Nanobody mutations against a Campylobacter monooxygenase

The target was an antibiotic biosynthesis monooxygenase from Campylobacter.

Target sequence: MIVVMNKFNIKNEFVDEFIERWKNRNSYLSSVDGFVEFHLLKASPETNYCVVSSFVKWQNFKSFENWTKSNEFKKAHANAGETAHMHFKNANLEIYEVVI

Starting nanobody, numbered sequentially: QVQLQESGGGLVQPGGSLRLSCAASGSTASIGTMGWYRQAPGKQRELVAAIDYYGYAEYADSVKGRFTISRDNAKNTVYLQMNSLKPEDTAVYYCTADDSYRRVTYWGQGTQVTVSS

Structure prediction before any mutation:
Amino acid sequence: MIVVMNKFNIKNEFVDEFIERWKNRNSYLSSVDGFVEFHLLKASPETNYCVVSSFVKWQNFKSFENWTKSNEFKKAHANAGETAHMHFKNANLEIYEVVI
Amino acid sequence: QVQLQESGGGLVQPGGSLRLSCAASGSTASIGTMGWYRQAPGKQRELVAAIDYYGYAEYADSVKGRFTISRDNAKNTVYLQMNSLKPEDTAVYYCTADDSYRRVTYWGQGTQVTVSS
């Protein structure tokens, strides 16, 4: 199993709007082969930004890779650049193997 | 596992413009940030611009307002629009892609940009 996290660094004034966009988003993830679970996570705010992270568990890296090449992924990410103005700094993509 | 192919370099007069392109191919699923570095003769390699998957861009101070980085995620391609070029912009420009799973940075072979009368 792997965990894929996209850690967004969101300007504090945009945090609520950013989260609402995720609540209304149709990702198609629940139908994707090898998908396990999804959460959107929020950290305590920093001075100028708050970390908001997607958390997706996959059965293996291949399932995640197949997802990134799928039509479902393309549909879910068609408007990925529309939130660029909400970001305080570059997002961090992190990938972990589940070991216990 | 990722190959980067730069294009669009060349010779241009001061005040001119060039557009660099870099296409990523191979195992690109875990690529987050893409960007451009440059190296002038006798100088250290320096960051020019970087952009994440979601469109947030960062620039070196020396190029702000003149250069624009952009990204087409469907094509796995990053672009650098270089306007108001100066002789000091003369360098080899390298495309980069950061792999968050394999924890490596991939580098292109570089493309020469020469700004000269």

All structures and binding outcomes here were predicted, with no experimental measurements behind them.

Step 1. Y56D and E58L altered CDR2. Tyr56 had lain along the target's His87–Asn90 loop, hydrogen-bonding to the Phe88 backbone, and Glu58 had touched target Asn90. The variant was dropped, being predicted to bind far worse than the baseline, the starting design. It could not be placed reliably. Losing the ring that covered the loop may have been costly, though neither mutation was tried alone.

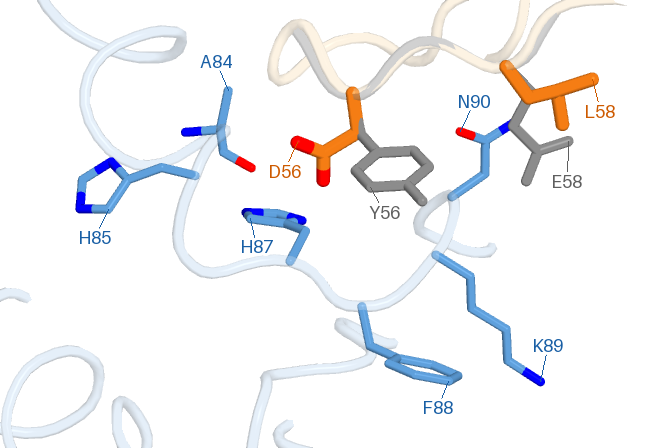
Y56D and E58L laid onto the baseline pose near target His87–Asn90, with old side chains gray, new ones orange and target residues blue. Throughout, dashed lines are the polar contacts of just the one model drawn; the text goes by what most predictions agree on, which may be fewer bonds.

Step 2. T28I, Y53W, Y101R and V104P came together. Tyr53 had met the target's helical Phe73 and His77, and Tyr101 its Phe61 and Ile95; Thr28 and Val104 had no consistent contacts. Much weaker binding than the baseline's was expected, and no dependable pose emerged. Placing charged arginine against a hydrophobic patch was one plausible cause.

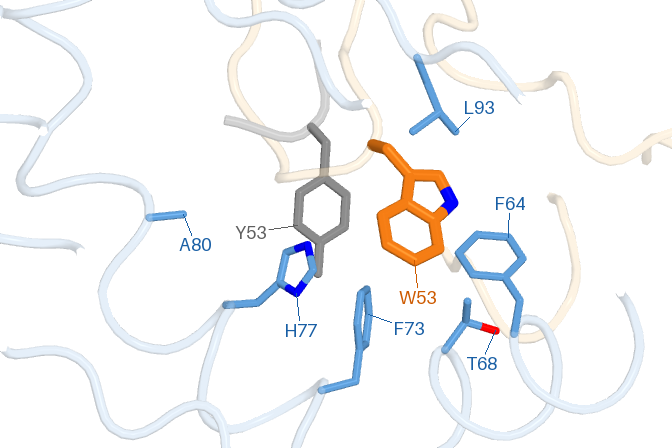
Y53W with target Phe73 and His77.

Step 3. S30N and I31V changed CDR1, where Ser30 had touched target Phe61 and Ile31 had grazed target Leu93. The variant was predicted to bind far less avidly than the baseline. Asn30 reached target Ile95 as well as Phe61, and Val31 still grazed Leu93, but the binder's Ala29 lost target Thr68 and its Tyr101 lost Phe61. The larger, polar asparagine may have disturbed its neighbours.

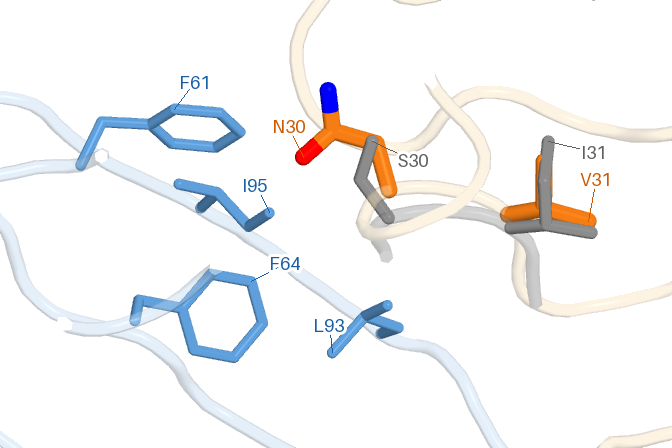
S30N and I31V with target Phe61, Leu93 and Ile95.

Step 4. S100N replaced a CDR3 serine that had rested against target Leu93 and hydrogen-bonded to its backbone. Our model estimated that the mutation greatly diminished binding. Asn100 kept the contact without the bond, while binder Ala29 gained target Phe64 and binder Glu58 lost target Asn90. A bulkier amide probably fitted poorly so close to the strand.

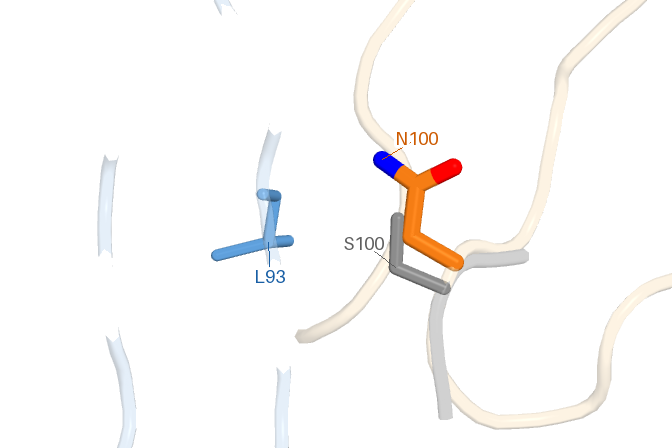
S100N with target Leu93.

Step 5. I31S, D52E, Y53F and Y56F were combined. On the target, Ile31 had brushed Leu93, Asp52 had touched Asn90 and bonded to the Ala91 backbone, and the tyrosines had covered Phe73, His77 and the His87–Asn90 loop. Predicted binding fell far below the baseline's, and the variant was dropped. Its position was too uncertain to read contacts from, and no single mutation could be blamed.

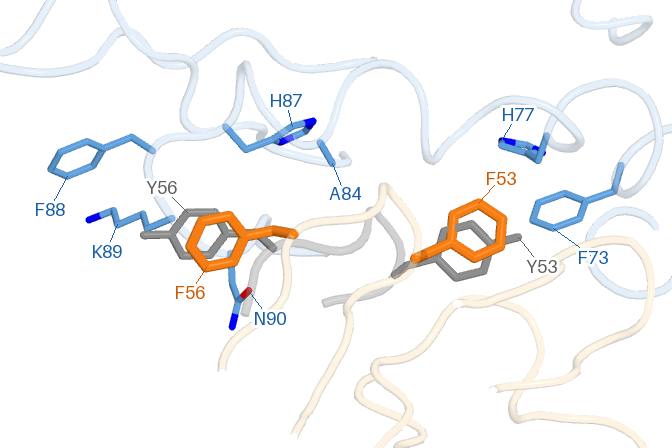
Y56F and Y53F with target Phe73, His77 and His87–Asn90.

Step 6. Y101I exchanged the CDR3 ring lying against target Phe61 and Ile95 for a branched aliphatic side chain. The variant was expected to show much weaker binding than the baseline and had no reliable pose. Hydrophobicity alone seemed insufficient here: isoleucine lacks the reach and flat face of an aromatic ring.

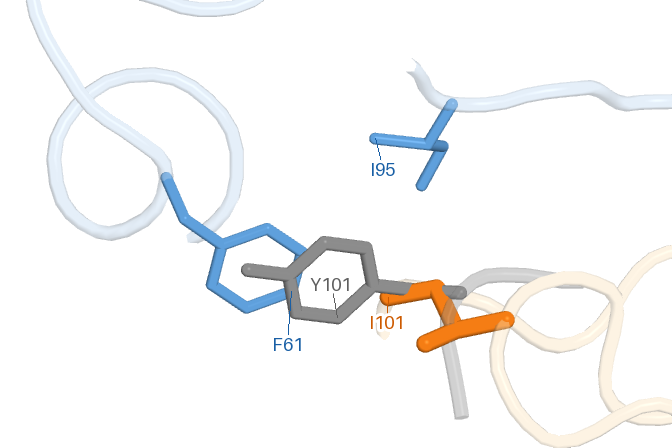
Y101I with target Phe61 and Ile95.

Step 7. S30W and I31M enlarged or lengthened the CDR1 residues beside target Phe61 and Leu93, respectively. The variant was computed to bind far less avidly than the baseline. Met31 engaged target Phe64 and Leu93, but Trp30 found no lasting partner, and binder Ala29 lost target Glu65 and Thr68. The added bulk probably pushed CDR1 off the helix.

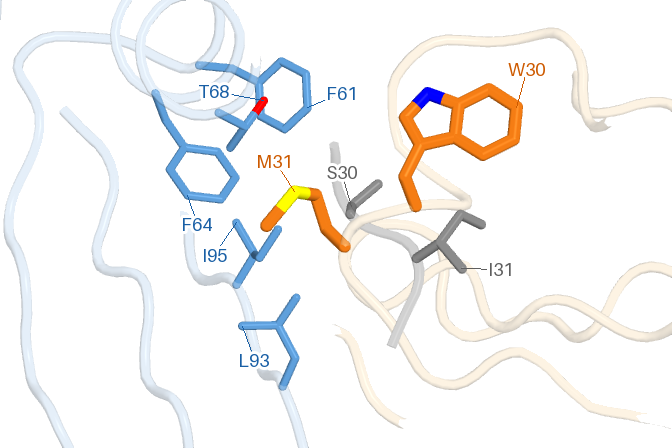
I31M and S30W with target Phe61, Phe64, Thr68 and Leu93.

Step 8. S27H, S30A, Y54H and S100H spanned all three CDRs. The serines had been near target Glu65, Phe61 and Leu93, respectively; Tyr54 had touched target Phe8 and hydrogen-bonded to Asn6. Our model estimated that the set sharply diminished binding. Yet these contacts survived, His54 added target His87 and a bond to the Lys7 backbone, and His100 added target Asn92. Binder Tyr53 lost target His77, but the contacts did not explain so large a decline.

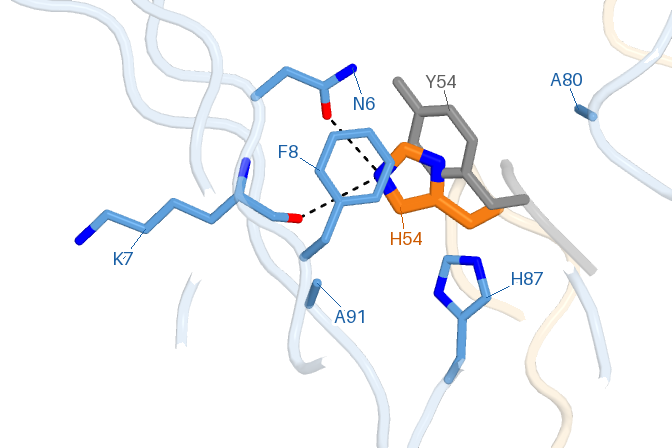
Y54H with target Asn6, Lys7, Phe8 and His87.

Step 9. S100W put the largest side chain in place of the serine bonded to the backbone of target Leu93. The variant was dropped as a far worse predicted binder than the baseline. No trustworthy pose was found. As with asparagine and histidine, the result was consistent with limited room at this position.

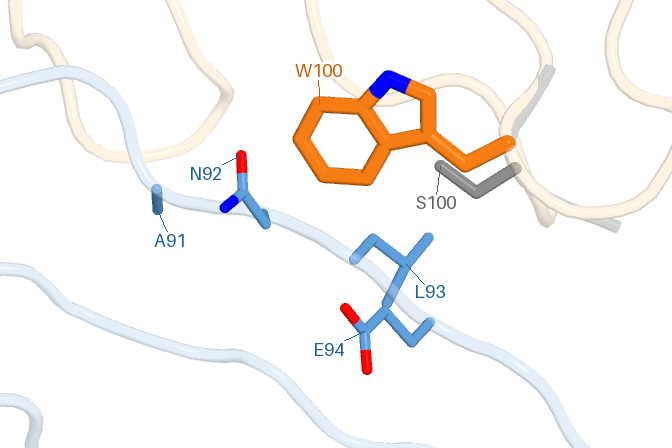
S100W with target Ala91–Glu94.

Step 10. Y101W substituted an indole for the phenol ring against target Phe61 and Ile95. The variant was expected to show stronger binding and became the baseline. Trp101 kept both partners and extended to target Tyr96, while binder Tyr54 gained target Ala80. A broader aromatic face probably covered this hydrophobic patch more fully.

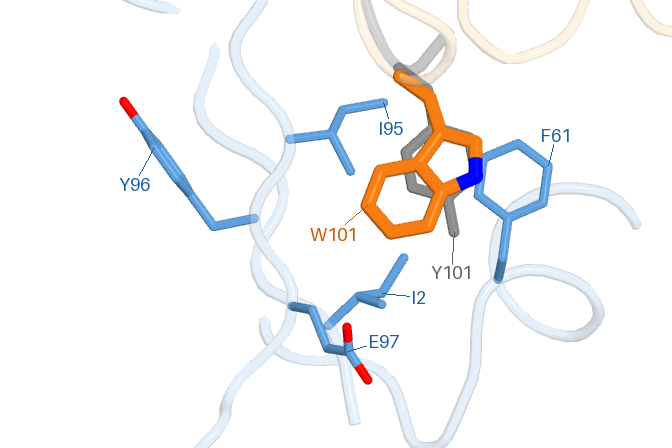
Y101W with target Phe61, Ile95 and Tyr96.

Step 11. T33M and S100A followed. Thr33, in CDR1, had only skimmed target Asn90 and Ala91, whereas Ser100 had bonded to the target's Leu93 backbone. The variant was predicted to bind more avidly than the baseline, and both mutations were carried forward. Met33 settled against Asn90, Ala100 kept the Leu93 contact without the bond, and binder Tyr54 traded target Ala80 for Ala91. Credit could not be divided, but smallness at position 100 apparently mattered more than the hydroxyl.

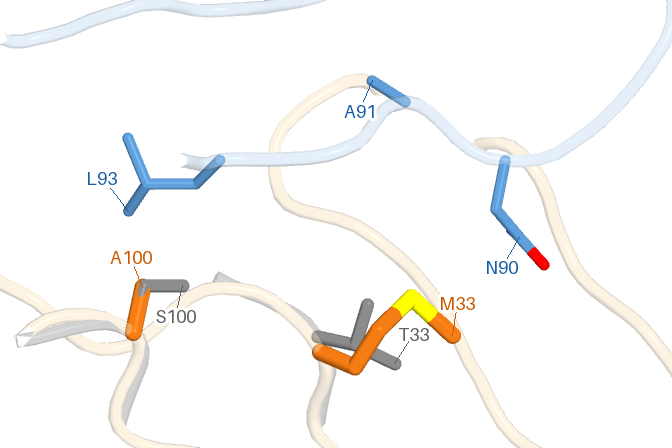
S100A and T33M with target Asn90, Ala91 and Leu93.

Step 12. I31D, Y54L, Y56L and W101M were made together. On the target, Ile31 had grazed Leu93, Tyr54 had met Asn6, Phe8, His87 and Ala91, Tyr56 had followed His87–Asn90, and Trp101 had covered Phe61 and Ile95–Glu97. Our model estimated that the mutations greatly diminished binding, and it gave no credible pose. Removing three interface rings while adding a charge near a leucine probably sacrificed too much nonpolar contact.

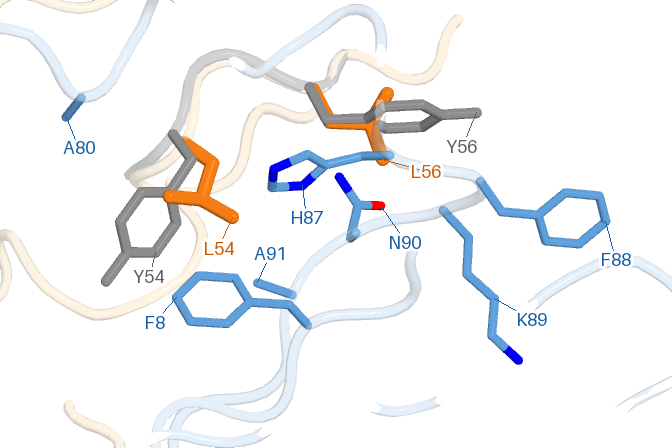
Y54L and Y56L laid onto the baseline pose near target Phe8 and His87–Ala91.

Step 13. Y54F removed the hydroxyl from the CDR2 tyrosine that hydrogen-bonded to target Asn6. The prediction was no gain and no loss, so the baseline stood. Phe54 lacked the bond but still touched target Asn6, Phe8, His87 and Ala91. The ring appeared to do the work, the bond perhaps only repaying the cost of taking the hydroxyl out of water.

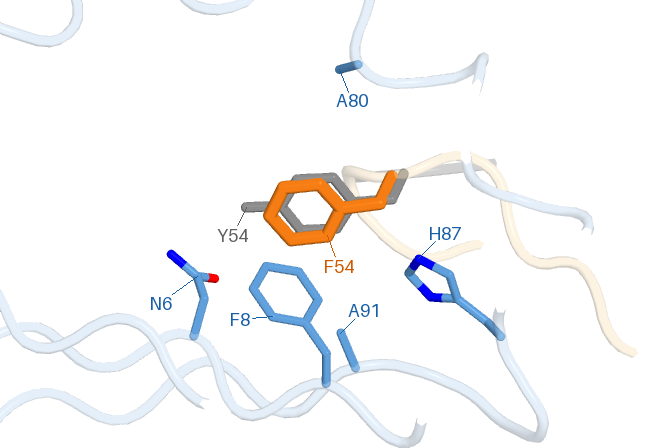
Y54F with target Asn6, Phe8, His87 and Ala91.

Step 14. Y53F, Y54F, G55T and Y56F rewrote the tip of CDR2. The tyrosines had met target Phe73 and His77, the patch around Phe8, and the His87–Asn90 loop, respectively; Gly55 had brushed target Ala84. The variant was expected to bind more strongly than the baseline and replaced it. The rings kept their partners, although the bonds to Asn6 and the Phe88 backbone disappeared. Thr55 reached target Gly81, binder Asp52 gained a bond to target Asn90, and binder Ala100 added target Ile95. A snugger, less polar loop may have helped, with no one mutation shown responsible. In hindsight, I31S or D52E was the likelier liability in step 5.

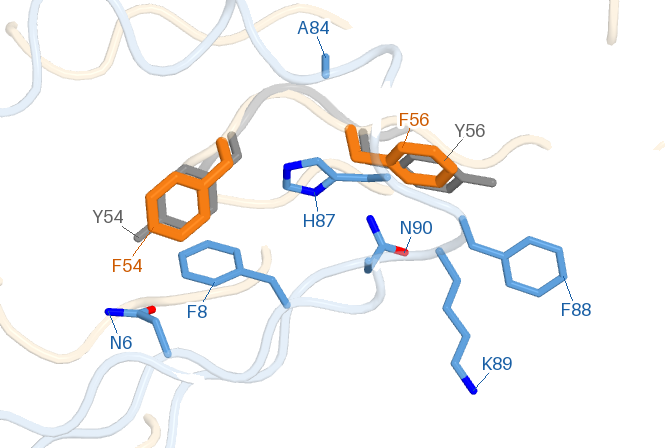
Y54F and Y56F with target Asn6, Phe8 and His87–Asn90.

Step 15. S27K, I31L, D52I and A57G were combined. Asp52 had bonded to target Asn90 and the Ala91 backbone; Ser27, Ile31 and Ala57 had lightly touched target Glu65, Leu93 and Asn90, respectively. The variant was predicted to bind far less avidly than the baseline. Ile52 lay against target Asn90, Ala91 and Leu93 without those bonds, and binder Phe53 left target Phe73 and His77 for Leu93. Despite a new backbone bond from binder Ala50 to Asn90, CDR2 had probably lost a polar anchor.

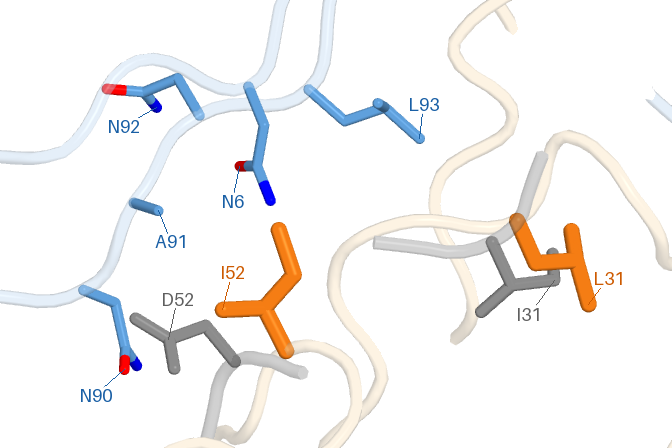
D52I and I31L with target Asn90, Ala91 and Leu93.

Step 16. D52L replaced that same hydrogen-bonding aspartate, and R102F a CDR3 arginine that had grazed target Phe61. Our model estimated that the pair greatly diminished binding. Leu52 touched only target Leu93, and Phe102 had no stable partner. The nanobody shifted, losing its Ala29–Thr68, Ser30–Phe61 and Phe53–His77 contacts (binder residue first), while Phe53 and Phe54 found new partners. This again suggested that Asp52 held CDR2 in register, although it was never mutated alone.

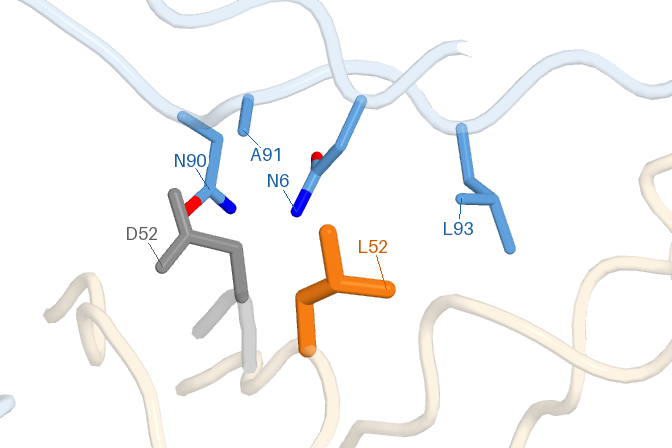
D52L with target Asn90, Ala91 and Leu93.

The best design was that of step 14, carrying T33M, Y53F, Y54F, G55T, Y56F, S100A and Y101W. It had a confidently modelled interface and was predicted to bind far better than the starting nanobody.

Final sequence: QVQLQESGGGLVQPGGSLRLSCAASGSTASIGMMGWYRQAPGKQRELVAAIDFFTFAEYADSVKGRFTISRDNAKNTVYLQMNSLKPEDTAVYYCTADDAWRRVTYWGQGTQVTVSS

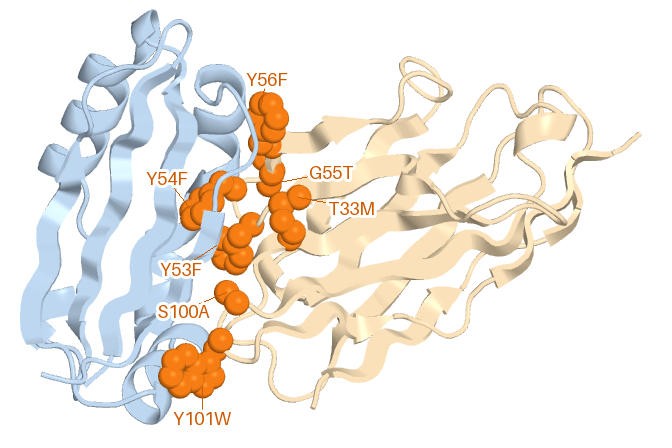
The final complex, with the target pale blue, the binder pale orange and side chains that differ from the start as orange spheres.

The predictions favored an interface carried by aromatic rings: tryptophan at binder position 101 over target Phe61, Ile95 and Tyr96, and phenylalanines at 53 against Phe73 and His77, at 54 against the Phe8 patch, and at 56 along the His87–Asn90 loop. The CDR2 tyrosine hydroxyls appeared dispensable, whereas every variant lacking Asp52, the polar partner of target Asn90 and Ala91, fared far worse. Small residues were favored at binder positions 30 and 100, beside target Phe61 and Leu93. Met33 and Thr55 added contacts, though only as parts of favorable combinations. The predictions argued against non-aromatic replacements for the rings, added bulk at 30 or 100, and new contacts gained at the cost of established ones.